Designing a nanobody against a ChrR-like cupin domain

The target is a ChrR-like cupin domain-containing protein from Alphaproteobacteria: MKTYPFDDRAIAWRTIDGFDHASYAILSVDEHARIVDLLLKFAANERVALHRHGADYRTLVLQGELRIYRPDGTLKEVRPVGSYVAGRAGGEPHTEGGGDQDAIVYFTNRNIDGPIYEILDEDHTVVATFGLPEFQALYNAQAEAVA

The starting nanobody, numbered sequentially rather than by an antibody scheme: QVQLVESGGGLVQAGGSLRLSCAASGRFLRQMAMGWFRQAPGKEREIVGAIAPFSDTTYYADSVRGRVTISRDYAQNTVYLQMNSLKPEDTAVYYCAALPSFADDEEELRKRVVYWGQGTQVTVSS

Modelled complex:
Amino acid sequence: MKTYPFDDRAIAWRTIDGFDHASYAILSVDEHARIVDLLLKFAANERVALHRHGADYRTLVLQGELRIYRPDGTLKEVRPVGSYVAGRAGGEPHTEGGGDQDAIVYFTNRNIDGPIYEILDEDHTVVATFGLPEFQALYNAQAEAVA
Amino acid sequence: QVQLVESGGGLVQAGGSLRLSCAASGRFLRQMAMGWFRQAPGKEREIVGAIAPFSDTTYYADSVRGRVTISRDYAQNTVYLQMNSLKPEDTAVYYCAALPSFADDEEELRKRVVYWGQGTQVTVSS
């Protein structure tokens, strides 16, 4: 059996304090088109913070498998490598993480009108949001560090 | 859960300066917008200013513009309000606030506050 793993060695992965078990690389922020494209790497056997999507999105799993969990921790869905999903804003909160290996996933967030991600605490209070201004600031910070 | 504790209030002469501090703790704090509000007796709580996460973009109410500066020390998890050229009408209880996101509009900022501090009294004598 021949495999061609996704090679991420040229990607400068970044993290955000308080959002354990994932790293990101923002590929583009297009304020005119209201589109944000990024890569996320989800740690194997871990789960990110509880969140809800505020914008429509598309995902493509590039490496490993993405496991989606309900807020109560039960497994909802497994998306193996090559899986494409079109998601809509306003769904139920969830968490996700990698399988037995890290998962690398391409996300394109579209039709952005307000938050892209709403981060929830254990009481389901929205405690942080990431929209175009936040992604633009993070994207600009990536460019400064690459030099 | 976020906790906010203000300090640095007190009595100051008109024309003087005062620096308020807000010690903040919480898991997502560094990604939240932070703000300062004030409330004089018999009035509604009003925005003084706010600072965005990441970019540190600021907003200031017209009544204080040019006289105050909000800054943020991420290493110490502290937000500051530097107030200069103080006037008696600046007398109020000053509150630190945490919000999920920044806005440059007072009504949106007030609506978005999810955590308040307990407040610190500032009294400006003439």

All structures and effects on binding described here are computed predictions that have not been tested by experiment.

1. Phe28Leu changes a residue in the binder's CDR1 loop whose ring rests against the target's Phe19, Ala49, Ile119 and Val127. The swap is expected to reduce affinity sharply, so the starting design remains the parent sequence, the best so far and the basis for the next mutant. No reliable bound arrangement emerges. Leucine is hydrophobic too, but probably lacks the reach and flat face to cover this patch.

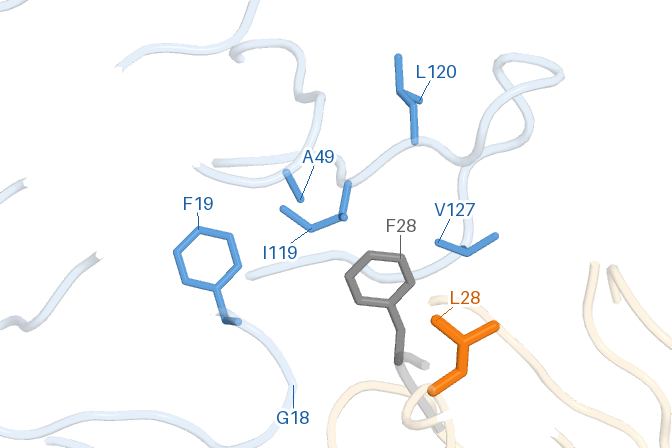
Phe28Leu beside target Phe19, Ala49, Ile119 and Val127, with the old side chain in gray, the new one in orange and target residues in blue. Dashes in these pictures mark polar contacts in a single prediction; the description keeps to bonds found in a majority of the models.

2. Ser55Ile replaces a small polar CDR2 residue that only grazes Ala137, in a helix of the target. A large reduction in affinity is expected, and the swap is dropped. The mutant cannot be placed on the target with confidence. A branched, oily side chain may be awkward at what looks like the edge of the interface.

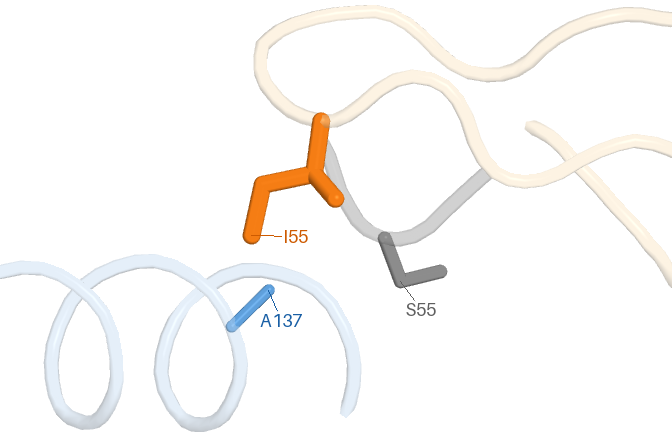
Ser55Ile near target Ala137.

3. Phe54Ile alters the neighboring CDR2 residue, which lies against the target's Phe130, Glu134 and Leu138. Affinity is expected to stay about the same, and the parent sequence is retained. Isoleucine keeps Leu138 and picks up Ala137 while letting go of Phe130 and Glu134. The new packing along the helix may offset what is lost.

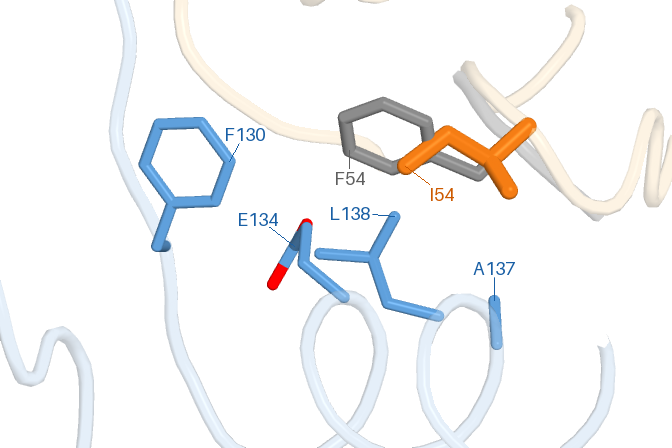
Phe54Ile with target Phe130, Glu134, Ala137 and Leu138.

4. Ser101His puts a ring into CDR3, where serine lightly brushes the target's Thr129 and Glu134. This is expected to reduce affinity greatly, so serine stays. The prediction yields no trustworthy complex. Light contact need not mean spare room, and histidine may simply be too large here.

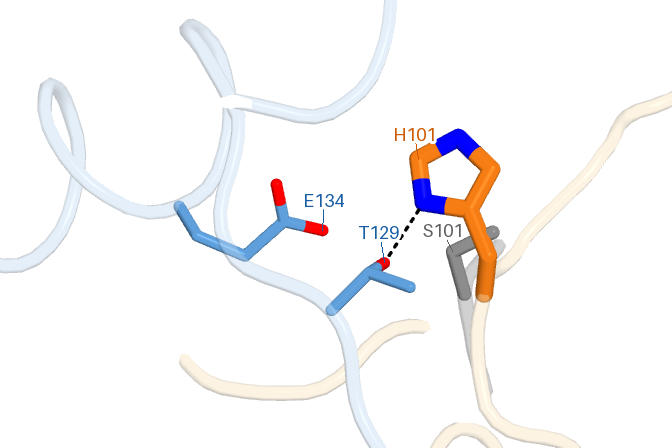
Ser101His near target Thr129 and Glu134.

5. Pro100Leu changes a CDR3 residue that lies along the target's Val126, Val127 and Ala128 and shares a backbone-to-backbone hydrogen bond with Thr129. The mutant is expected to have reduced affinity and is set aside. Its position on the target is uncertain. With the two backbones so close, the longer leucine could crowd the target strand.

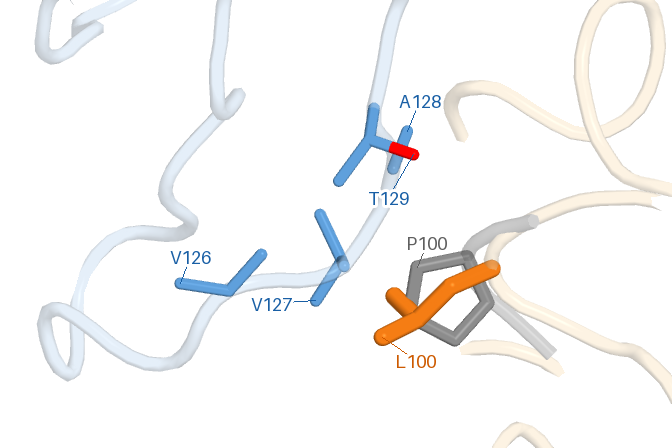
Pro100Leu beside target Val126, Val127, Ala128 and Thr129.

6. Met32Val shortens a CDR1 side chain that touches the target's Val127. Little change in affinity is expected, and the parent sequence stands. Valine touches Ala128 instead, and the binder's Phe54 gains target Ile16. Meanwhile, binder Phe28 loses target Ala49 and Ile119, and binder Gln31 loses its hydrogen bond to the backbone of target Asp17. The rearrangement seems to bring no net benefit.

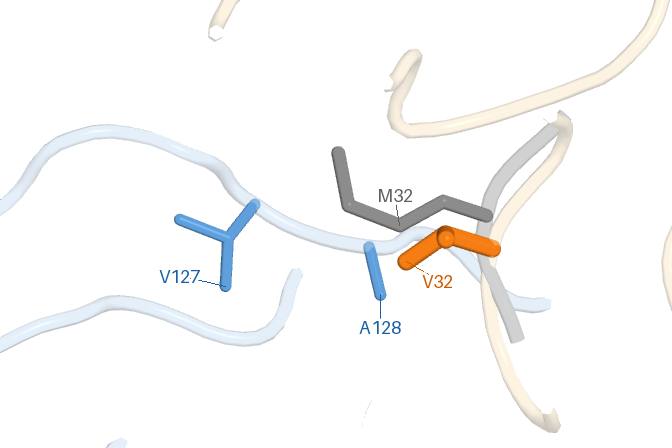
Met32Val with target Val127 and Ala128.

7. Pro100Thr returns to the proline that lines target Val126 through Ala128 and bonds to the Thr129 backbone. The swap is expected to enhance affinity greatly, and this mutant becomes the parent sequence. Threonine preserves all those contacts. Elsewhere on the binder, Ser101 now hydrogen-bonds to target Thr129, Val114 meets target Val127, and Phe54 reaches target Ile16. Threonine is compact and favors extended backbones, so it may let CDR3 settle against the strand. Leucine also removed the proline ring, which suggests that the replacement's size and shape matter.

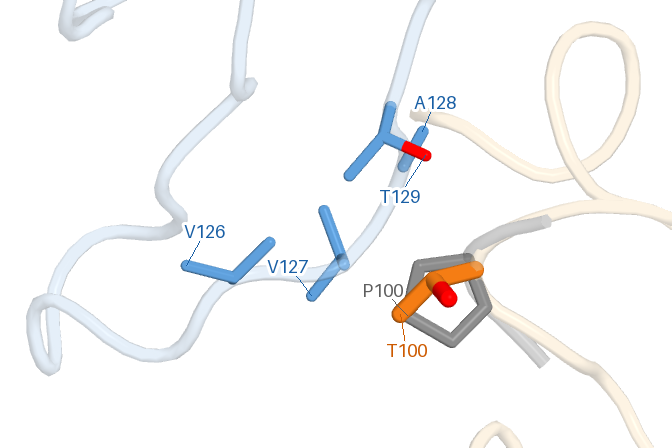
Pro100Thr beside target Val126, Val127, Ala128 and Thr129.

8. Arg27Asp reverses a charge in CDR1. This arginine hydrogen-bonded to the backbone of target Gly18 in the starting design, but in the parent sequence it only skims Ala49. Affinity is expected to fall steeply, and the swap is rejected. No dependable binding geometry is found. Arginine's slight contact does not explain this, though aspartate could be repelled by acidic target residues such as Asp17.

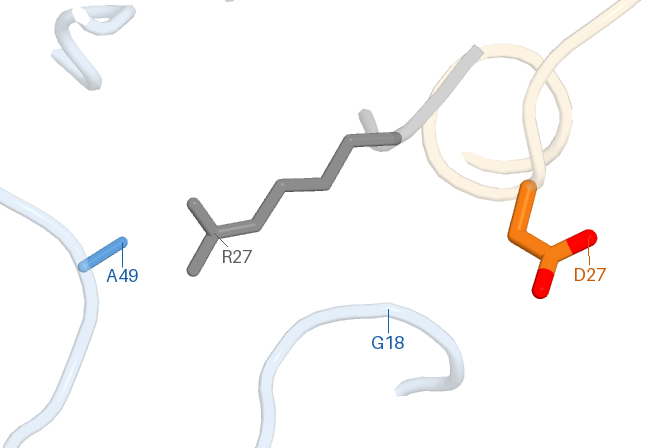
Arg27Asp near target Gly18 and Ala49, with the mutant laid onto the earlier design's pose.

9. Phe54Pro removes the CDR2 ring that now spans the target's Ile16, Phe130, Glu134 and Leu138. The expected result is a large reduction in affinity, so phenylalanine is kept. The model cannot settle on a convincing complex. Proline has little reach and restricts the backbone, so it may both empty this patch and distort the loop.

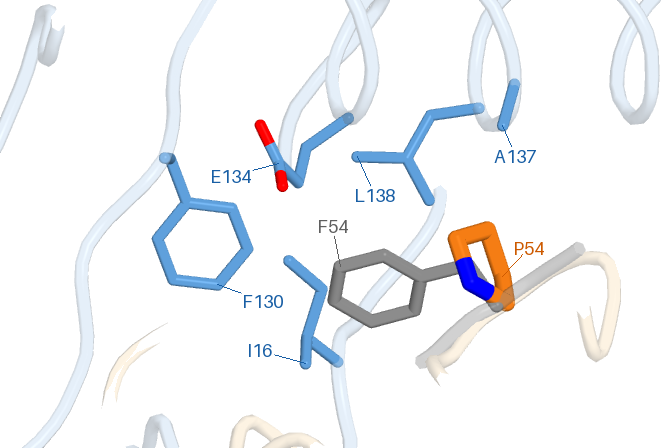
Phe54Pro with target Ile16, Phe130, Glu134 and Leu138.

10. Phe28Met offers a flexible chain in place of the CDR1 ring, which in the parent sequence contacts target Ala49, Ile119, Asp121 and Val127. It is expected to reduce affinity and is not carried forward. Of those partners, methionine holds only Ile119. Taken with the leucine mutant, this suggests that the site needs a broad aromatic surface as well as hydrophobicity.

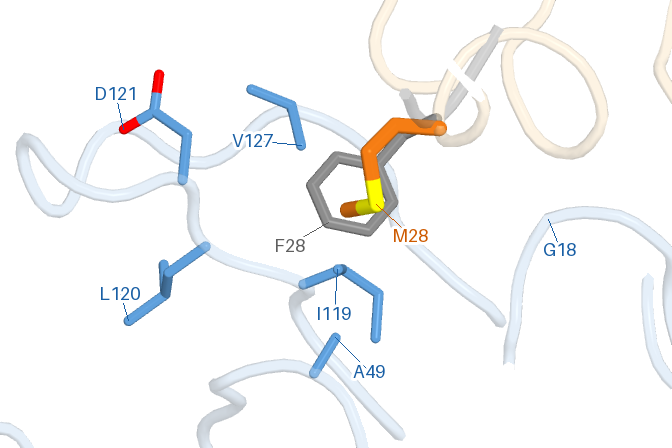
Phe28Met with target Ala49, Ile119, Asp121 and Val127.

11. Phe54Met makes the same exchange in CDR2, where the ring touches target Ile16, Phe130, Glu134 and Leu138. Here affinity is expected to drop sharply, leaving the parent sequence unchanged. Methionine retains only Leu138, and new contacts from binder Phe28 and Gln31 to target Phe19 apparently do not compensate. Isoleucine was tolerated, albeit before Thr100 arrived, so the trouble may be a slender, flexible chain more than the absence of a ring.

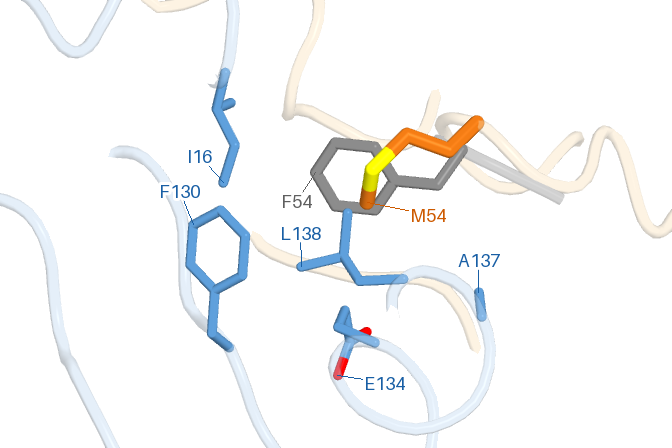
Phe54Met with target Ile16, Phe130, Glu134 and Leu138.

12. Ser55Asp adds a negative charge at the CDR2 position that just grazes target Ala137. This swap is expected to enhance affinity, and it joins Thr100 in the parent sequence. Aspartate sits more fully against Ala137, with no new salt bridge or hydrogen bond to the target. A short polar group may be able to make this contact while remaining hydrated or steadying the loop, as isoleucine could not.

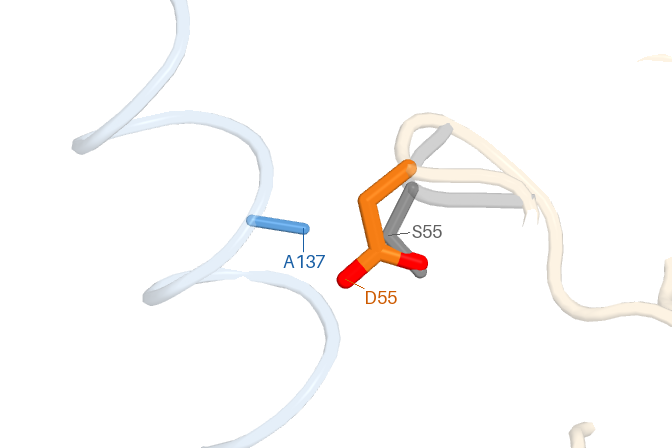
Ser55Asp near target Ala137.

13. Gln31Met replaces a polar CDR1 side chain that rests on the target's Ile16 and Phe130. Enhanced affinity is expected, and the parent sequence now carries Pro100Thr + Ser55Asp + Gln31Met. Methionine keeps both partners and adds target Phe19 and Ala128. These surroundings are nonpolar, so a chain of similar length without the amide probably fills the space better and costs less to bury.

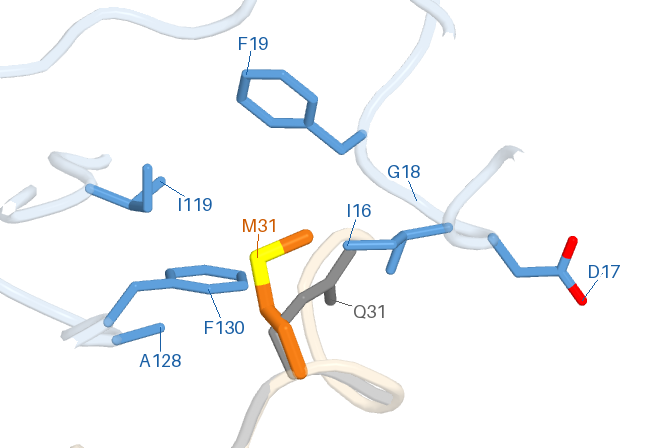
Gln31Met with target Ile16, Phe19, Ala128 and Phe130.

14. Arg27Gln removes the charge from a CDR1 residue now in glancing contact with target Asp17, Gly18 and Ala49. Affinity is expected to be essentially unchanged, and arginine stays. Glutamine lies against Gly18 and hydrogen-bonds to its backbone. Positive charge thus seems dispensable here, provided the replacement is a long, neutral, polar side chain.

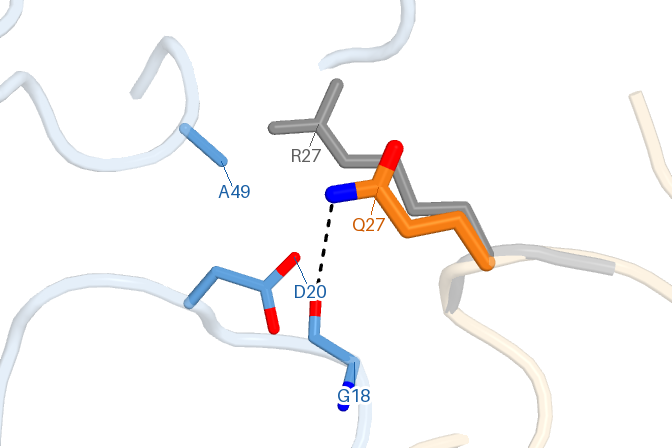
Arg27Gln near target Gly18, Asp20 and Ala49.

15. Arg27Leu makes the same position hydrophobic, again replacing the arginine that skims target Asp17, Gly18 and Ala49. The swap is expected to reduce affinity by a wide margin and is discarded. The binder shifts, bringing leucine onto target Val127. Binder Phe28 forms a backbone-to-backbone hydrogen bond with Val127 and, along with binder Met32, touches target Ala128, but it leaves Ala49, Ile119 and Asp121. Leucine may draw the loop toward a nonpolar surface at the expense of Phe28's better seat.

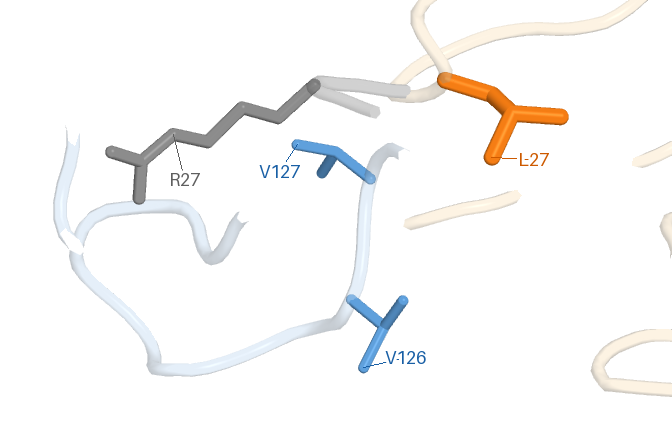
Arg27Leu near target Val126 and Val127, with the old binder laid onto the new pose.

16. Arg30Met changes the CDR1 arginine that lies against target Asp17 and forms a salt bridge with it. No appreciable change in affinity is expected, so the parent sequence is kept. Methionine still touches Asp17, although the salt bridge is gone and binder Met31 loses target Ile16. The charge pair may be worth little because water competes for both partners.

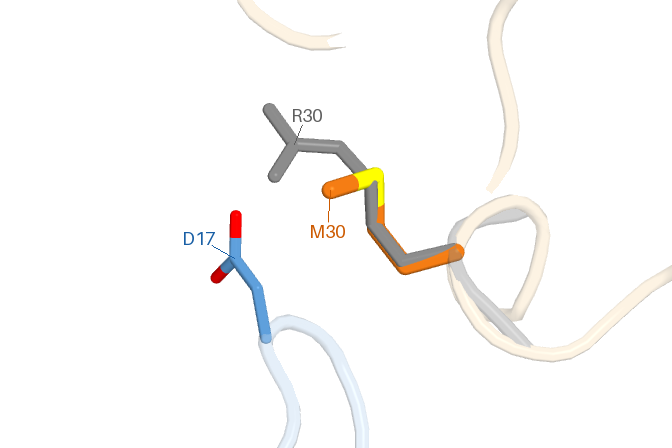
Arg30Met beside target Asp17.

17. Phe54Trp enlarges the CDR2 ring that contacts target Ile16, Phe130, Glu134 and Leu138. It is expected to reduce affinity and is not adopted. Tryptophan touches the very same residues, so the contacts alone do not explain the loss. Its extra bulk may strain the fit.

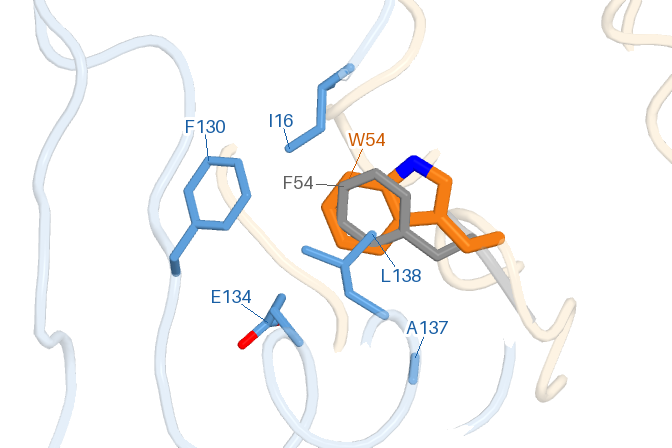
Phe54Trp with target Ile16, Phe130, Glu134 and Leu138.

The best design overall is mutant 13, which combines Gln31Met + Ser55Asp + Pro100Thr. Its interface is modeled with confidence, and it is expected to have greatly enhanced affinity over the starting nanobody.

Its sequence is: QVQLVESGGGLVQAGGSLRLSCAASGRFLRMMAMGWFRQAPGKEREIVGAIAPFDDTTYYADSVRGRVTISRDYAQNTVYLQMNSLKPEDTAVYYCAALTSFADDEEELRKRVVYWGQGTQVTVSS

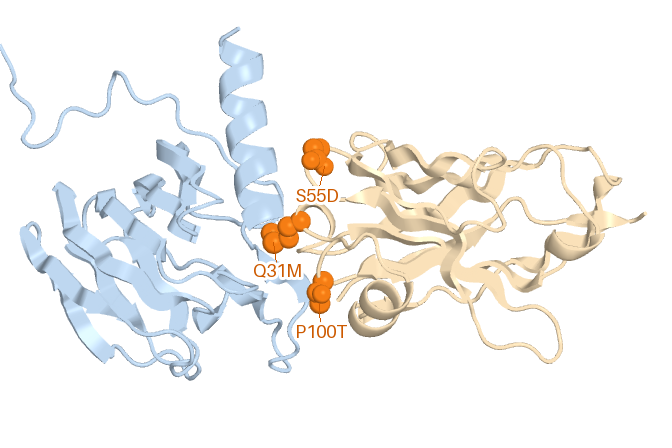
The whole final complex, with the target in pale blue, the binder in pale orange and the side chains that differ from the start as orange spheres.

The predictions favor a binder that fits closely along the target strand around Val127 and Thr129 and covers the nonpolar patches beside it. In the binder's CDR3, they favor compact threonine at 100, with its backbone bonded to target Thr129, and small serine at 101, which hydrogen-bonds to the same residue. Binder Val114 and Tyr115 add packing on target Val127.

In CDR1, the preference is for phenylalanine at 28, against target Ala49, Ile119, Asp121 and Val127, and for methionine at 31, among target Ile16, Phe19, Ala128 and Phe130. Position 27 does best with a long polar side chain such as arginine or glutamine. Positions 30 and 32 look more forgiving, accepting methionine and valine respectively. In CDR2, the models favor phenylalanine at 54, across target Ile16, Phe130, Glu134 and Leu138, although isoleucine matched it in the starting design. Short, polar aspartate is preferred at 55, beside target Ala137.

The predictions argue against leucine at 100, histidine at 101, leucine or methionine at 28, and proline, methionine or tryptophan at 54. They also disfavor isoleucine at 55 and aspartate or leucine at 27, even though the original residues at those positions make only light contact with the target.